# Reading the interface of a minibinder against a glutaredoxin family protein

The starting design is a 94-residue minibinder that rests its second and third helices against its target, a glutaredoxin family protein from Pseudomonadota. All structures and outcomes here are computed predictions, not measurements.

Target sequence: MPEARRTLRLFGHSYCSLCETMHAQLLGLAGELGFTVELVDIHDDPELEARFGELVPALWGDSDEICHHLLDETALRRYLSAA

Starting binder sequence: NEIERLAKELPPNSPPGILFSNLAELRKRKIVKHKHLRNIKQDVLALESQGANYPKRLYRLAARLLERVYRKSKSKKVRKLAEKIIKMLERMIQ

Predicted structure:
């Protein structure tokens, strides 16, 4: 159902190999698992830099961290099935 | 050249594989900028957060490359970041 599709947020930097890796992995899973991902660049946002600067890339759902640095597919699947 | 070998041998989506892929690229650069080292720092943070038991030789190789970056750089900003990453790596060697 389109209304059940979740938007996940990926906090990162523009020049970030881990961010690119996690984003590509997420795009590969998006069709199967039924989510979309929004990229959030933390550059020039002091609150986001303070919160996420050393956790980049950080993958978040609505209010919860799913994983950071490396994709945890088990955690992602668990998060999505909890709806 | 050992850095390039490890970049090919290590699993490409693993923390050490990503680190060594990025170090191999860094080694080829004539001028290393702050953003290139910021990328390396994130790789090292990922290794540290995983509590990994990787061979200490991997951390020593990374540190030696960054020591060269430190010595060759005319940028104070780049030298400070290189030094920070070296200290992180040295903690993982100890």
């Amino acid at each position: 159902m389109p209304e059940a599709r979740r938007t996940l947020r990926l906090f990162g930097h523009s020049y970030c190999s881990l961010c690119e890796t996690m984003h590509a992995q997420l795009l590969g899973l998006a069709g199967e698992l039924g989510f979309t991902v929004e990229l959030v660049d933390i550059h020039d946002d002091p609150e986001l830099e303070a919160r996420f600067g050393e956790l980049v890339p950080a993958l978040w759902g609505d209010s919860d961290e799913i994983c950071h640095h490396l994709l945890d597919e088990t955690a992602l699947r668990r998060y999505l099935s909890a709806a | 050249n050992e850095i390039e070998r490890l970049a090919k041998e290590l699993p490409p989506n693993s923390p050490p594989g990503i680190l060594f892929s990025n170090l191999a690229e860094l080694r080829k650069r004539k001028i290393v900028k702050h953003k290139h080292l910021r990328n390396i720092k994130q790789d090292v943070l990922a290794l540290e957060s995983q509590g990994a038991n990787y061979p200490k030789r991997l951390y020593r190789l990374a540190a030696r490359l960054l020591e060269r970056v430190y010595r060759k750089s005319k940028s104070k900003k780049v030298r400070k970041l290189a030094e920070k990453i070296i200290k992180m790596l040295e903690r993982m060697i100890q």

From the binder's helix 2, P15 lies against target L70, I18 meets target L18, and N22 hydrogen-bonds to target S17. In the following loop, R29 hydrogen-bonds to target Y15.

Helix 3 supplies the rest. Binder K35 and H36 lean on target Y15, R38 touches target H13, and N39 sits against target Y15, C16 and S17. Further along, K41 forms a salt bridge with target E54, Q42 engages target V56, and L45 rests on target E54. Binder A46 and S49 meet target H69, and Q50 reaches target L70.

Each mutant is made from the best design so far, the incumbent, and compared with it.

## 1. L45Y

Binder L45, in helix 3, rests against target E54. What does L45Y do to the binder's predicted affinity?

It lowers it sharply, and the mutant cannot be placed on the target with confidence. A rigid aromatic ring may be too bulky for the space leucine occupies. The starting design remains the incumbent.

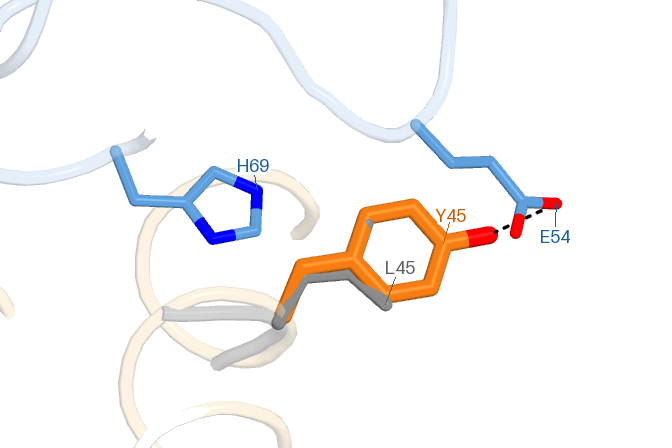
L45Y beside target E54 and H69, with the old side chain in gray, the new one in orange and target residues in blue. Here and below, any dashes link polar atoms that lie close in one sampled model; only those that persist from model to model count as bonds in the text.

## 2. N39H

Binder N39, in helix 3, fits against target Y15 and C16 and hydrogen-bonds to both the backbone and side chain of target S17. What verdict would you give N39H for binding the target?

Strongly unfavourable: predicted binding falls a long way, and no reliable bound arrangement emerges. Histidine can form hydrogen bonds too, but its ring probably cannot reproduce the geometry of the compact amide.

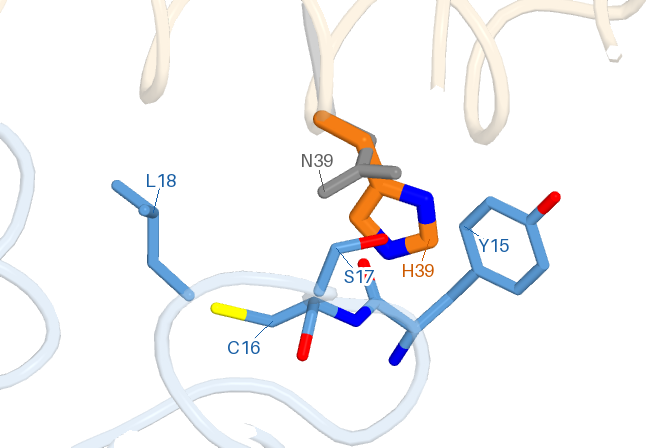
N39H laid onto the earlier design's pose, with target Y15, C16, S17 and L18.

## 3. N39Y

Tyrosine now replaces the same asparagine beside target Y15, C16 and S17. Does the N39Y mutant lose affinity?

Yes, a great deal of predicted affinity is lost, and the binder's placement is again uncertain. With both ring-bearing replacements faring badly, the likely explanation is a tight site that suits a small polar group.

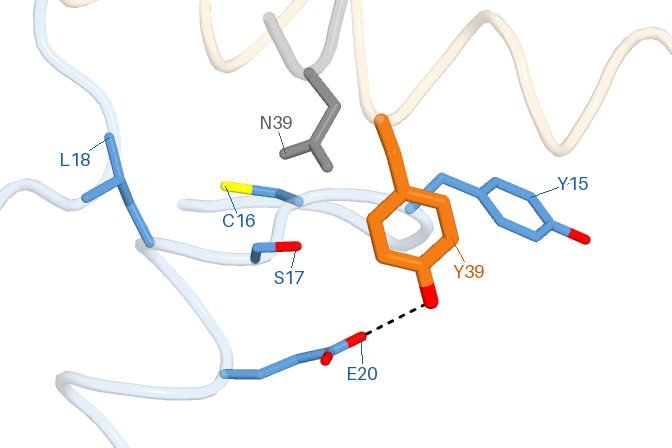
N39Y with target Y15, C16, S17, L18 and E20.

## 4. R38H

Binder R38, in helix 3, lies against H13 in a target loop. Suppose R38H were present. Would this become a poorer binder?

Yes, it is predicted to be much poorer, with no dependable docked structure to inspect. Arginine's reach or its positive charge may matter here, since histidine is shorter and mostly neutral.

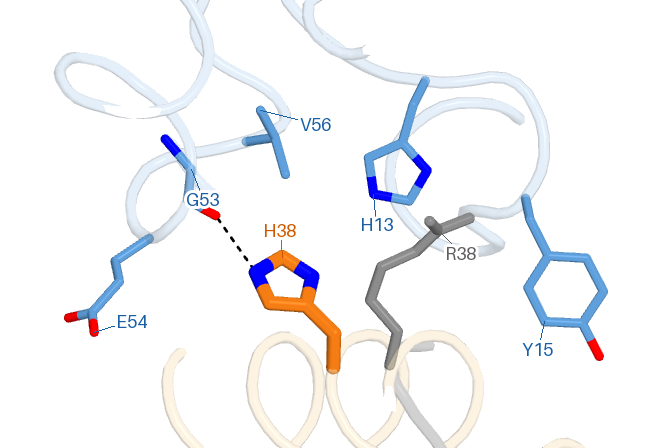
R38H with target H13, Y15, G53, E54 and V56.

## 5. R29A

Binder R29 reaches from a loop to hydrogen-bond with target Y15. What does R29A do to affinity?

It lowers the predicted affinity. Alanine keeps no consistent contact with the target, presumably because a methyl group cannot span the gap to the tyrosine. The starting design is still the incumbent.

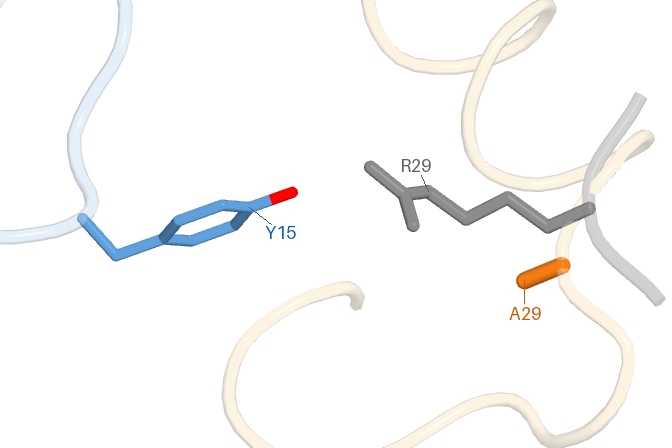
R29A with target Y15.

## 6. N22D

Binder N22, in helix 2, hydrogen-bonds to target S17. How would you judge N22D for binding the target?

Strongly favourable: predicted binding rises greatly, and this mutant becomes the incumbent. D22 keeps the hydrogen bond to target S17, while binder Q42 loses its bond to the backbone of target V56.

Aspartate is nearly the same shape as asparagine but carries a negative charge. It plausibly accepts a stronger hydrogen bond from the serine, which would explain a gain without any new partner.

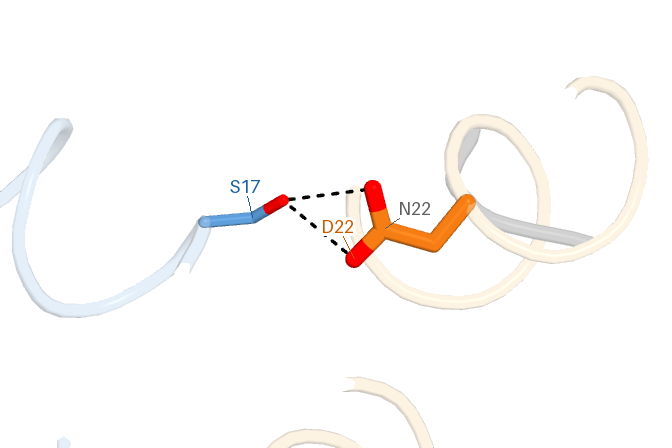
N22D with target S17.

## 7. L45K

With D22 carried forward, binder L45 still lies against target E54. Does the L45K mutant lose affinity?

Yes, predicted affinity drops. The lysine settles against target H69 and forms no salt bridge with target E54, while binder A46 shifts from target H69 to L70. Placing opposite charges near each other does not guarantee that they pair. Taken with L45Y, this suggests that a medium-sized aliphatic side chain suits the position.

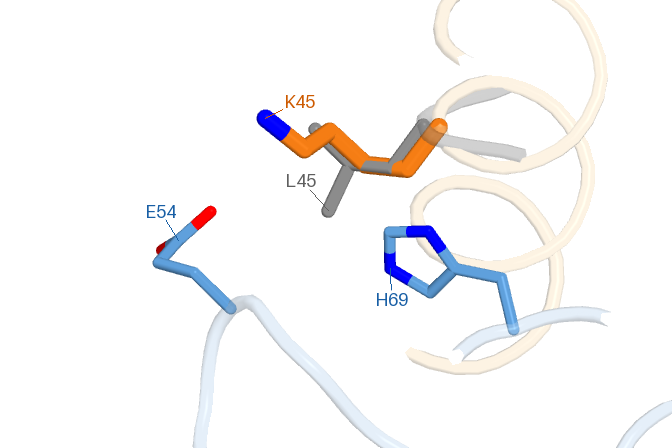
L45K with target E54 and H69.

## 8. R29A

Binder R29 also hydrogen-bonds to target Y15 in the incumbent carrying D22. Suppose R29A were made in this background. Would the binder be poorer?

Yes, it is again predicted to be poorer. A29 has no lasting hold on the target, and a salt bridge between binder K84 and target E54 disappears as well. The aspartate at binder position 22 apparently does not make the loop's contact dispensable.

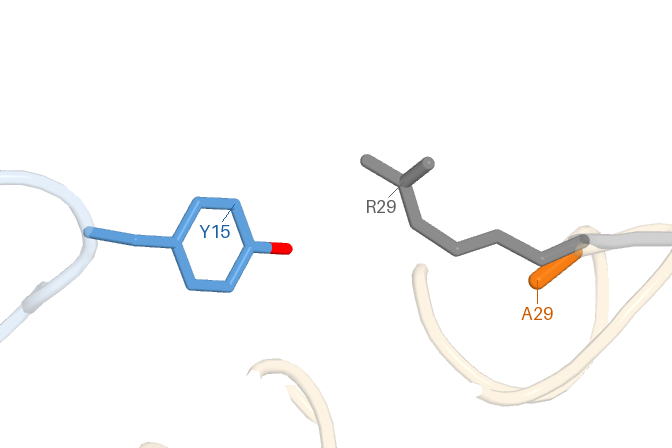
R29A shown beside target Y15.

## 9. K35H

Binder K35, in helix 3, leans on target Y15. What does K35H do to affinity?

It lowers the computed affinity. H35 still touches target Y15, but binder R29 loses its hydrogen bond to that tyrosine and binder H36 loses contact with it. The stiffer ring probably disturbs its neighbours, so a substitution can keep its own contact and still carry a cost.

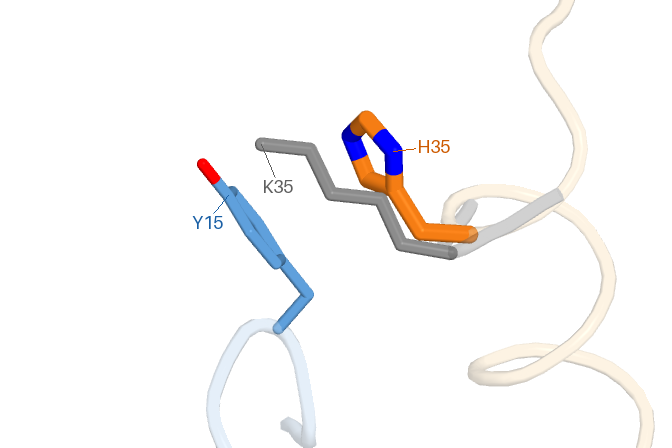
K35H with target Y15.

## 10. Q42L

In the incumbent, Q42 of helix 3 touches target V56 and hydrogen-bonds to the backbone of target G53. What verdict would you give Q42L?

Favourable: predicted binding goes up, and N22D+Q42L becomes the incumbent. Leucine gives up the hydrogen bond and nestles against target E54 and V56, while binder A46 gains contact with target L70. Nonpolar packing could help, but so could simply removing a long polar side chain that is costly to bury. This mutant alone cannot separate the two.

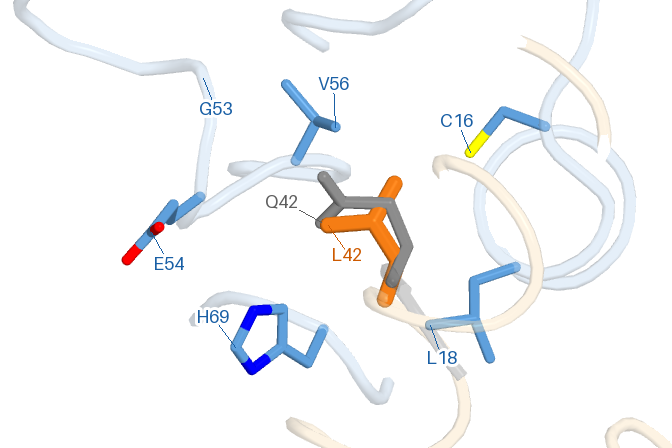
Q42L with target C16, L18, G53, E54, V56 and H69.

## 11. L42S

Binder L42 now sits against target E54 and V56. Does the L42S mutant lose affinity?

No, predicted affinity is about the same, although serine only grazes target L18 and V56. Leucine's packing therefore seems to add little, and the earlier gain may owe more to the removal of glutamine. The incumbent keeps L42.

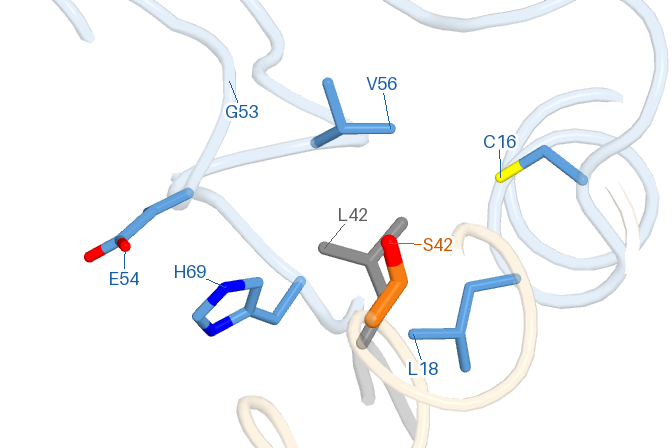
L42S with target C16, L18, G53, E54, V56 and H69.

## 12. D22Y

Binder D22, in helix 2, hydrogen-bonds to target S17. Suppose D22Y were present. Would this become a poorer binder?

Yes, a far poorer one by prediction, with no trustworthy position on the target. Tyrosine removes the charge and adds a large ring. The order of aspartate, then asparagine, then tyrosine suggests that this spot favours a short hydrogen-bond acceptor, preferably a negative one.

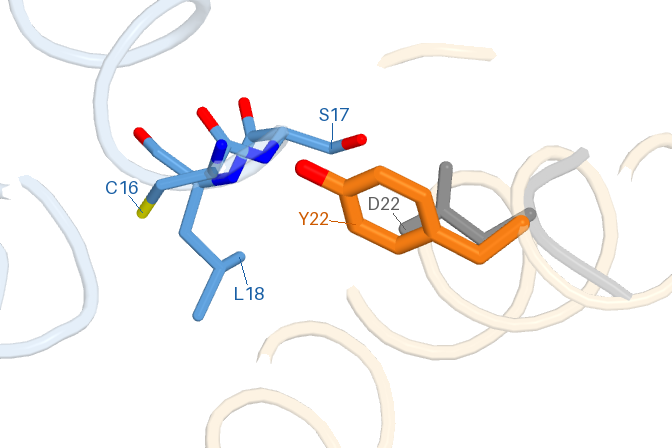
D22Y laid onto the earlier design's pose, with target C16, S17 and L18.

## 13. N13S

Binder N13, in a loop, rests on T21 in a target helix. What does N13S do to affinity?

Nothing meaningful: modelled affinity holds steady. Serine makes only a glancing contact with target Q25, so the contact with target T21 probably contributes little. N13 stays in the incumbent.

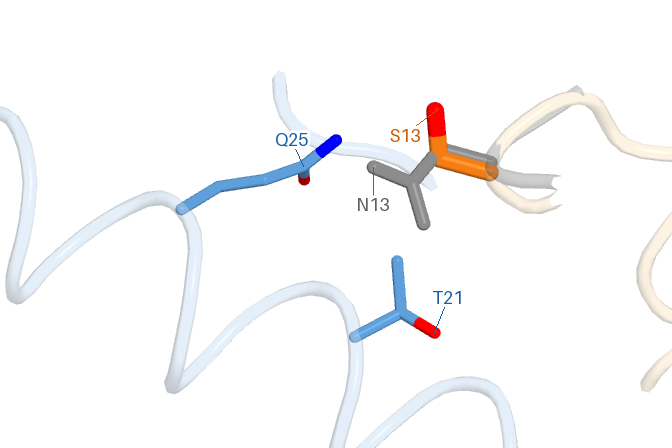
N13S with target T21 and Q25.

## 14. L42A

Alanine now replaces binder L42, which lies against target E54 and V56. How would you judge L42A for binding?

Neutral: predicted binding is essentially flat. Like serine, alanine just brushes target L18 and V56. Similar results from leucine, serine and alanine strengthen the inference that glutamine was a liability here. The incumbent is unchanged.

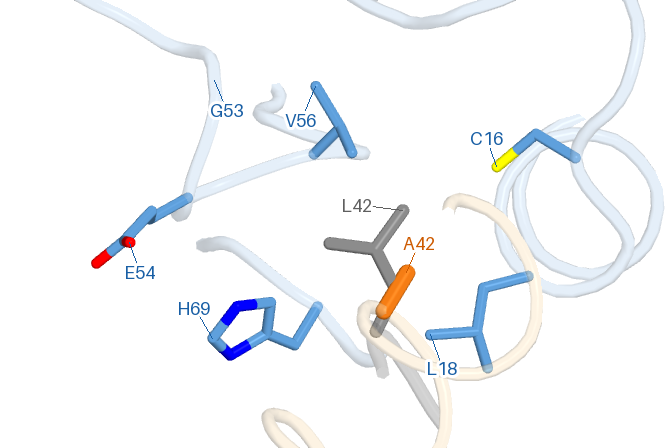
L42A with target C16, L18, G53, E54, V56 and H69.

## 15. P15A

Binder P15, in helix 2, presses against L70 in a target loop. Does the P15A mutant lose affinity?

No, it gains predicted affinity, making N22D+Q42L+P15A the incumbent. Alanine only skims target L70, and binder A46 trades its contact with target L70 for one with target L18. Removing the proline ring may let the helices settle more comfortably on the target, though the contacts alone do not establish the cause.

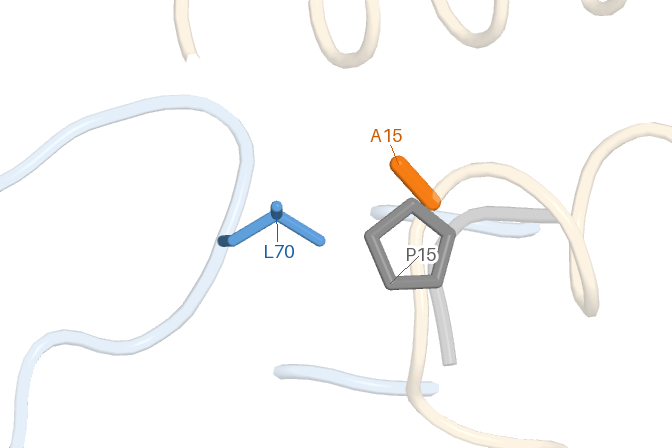
P15A with target L70.

## 16. P55Y

Binder P55 lies in a loop and has no regular contact with the target. With P55Y present, would the binder be poorer?

No, it is expected to bind about as well as before. Tyrosine also stays clear of the target, which probably explains why so large a chemical change has so little effect. The substitution is not carried forward.

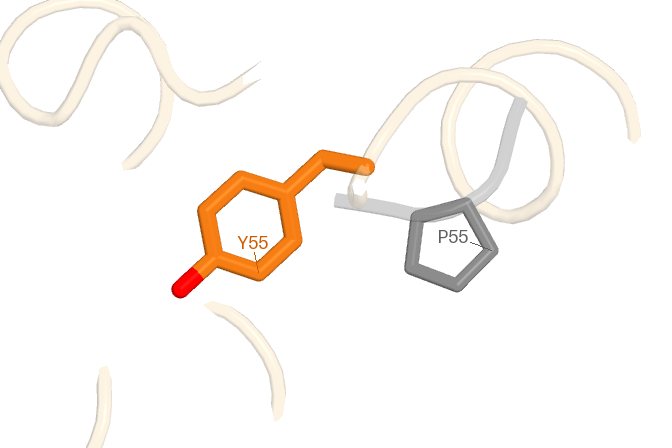
P55Y, with no target residue close enough to be drawn.

## 17. R29M

Binder R29 still hydrogen-bonds from its loop to target Y15. What does R29M do to affinity?

Very little: predicted affinity holds steady, and the incumbent keeps arginine. Methionine loses the hydrogen bond and touches target Y15 only lightly. Since alanine was harmful here, side-chain length may matter more than the bond or the charge, although the alanine mutants were made in earlier backgrounds.

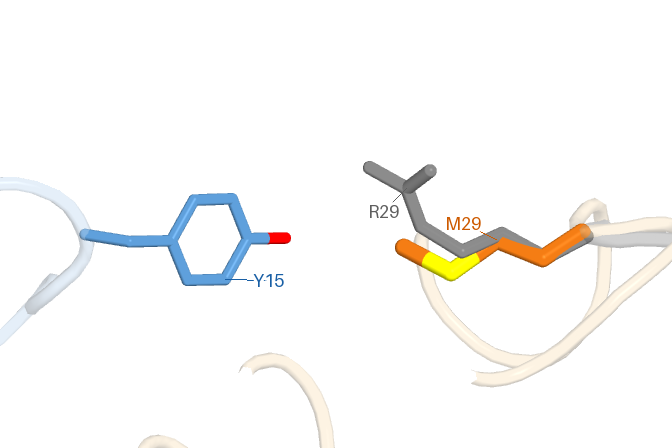
R29M with target Y15.

## What this target wants from a binder

The best design overall is P15A+N22D+Q42L. It is predicted to bind far better than the start, and its interface is modelled with confidence.

Final binder sequence: NEIERLAKELPPNSAPGILFSDLAELRKRKIVKHKHLRNIKLDVLALESQGANYPKRLYRLAARLLERVYRKSKSKKVRKLAEKIIKMLERMIQ

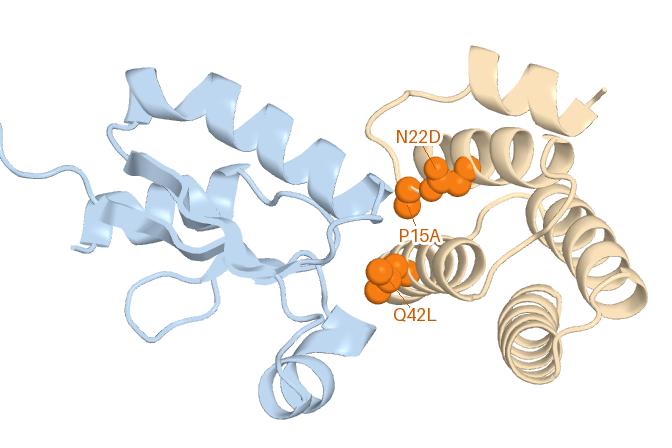
The whole final complex, with the target in pale blue, the binder in pale orange and the side chains of P15A+N22D+Q42L as orange spheres.

The predictions favour compact polar side chains around target S17: aspartate at binder position 22 and asparagine at 39. Around target Y15 and H13, they favour keeping binder K35 and R38, with a long side chain such as arginine or methionine at 29. Beside target E54, leucine is the preferred residue of those tried at binder position 45. Binder I18, H36, K41, A46 and Q50 also line the final interface, but their preferences are untested.

More contact is not always better. Alanine is favoured over proline at binder position 15, and serine or alanine serves about as well as leucine at 42. Binder loop positions 13 and 55 are indifferent to the substitutions tried.

On the binder, the predictions argue against glutamine at 42, alanine at 29 and lysine at 45. Above all, they argue against putting rings into the closely fitted parts of the interface: tyrosine at 22, 39 or 45, and histidine at 35, 38 or 39.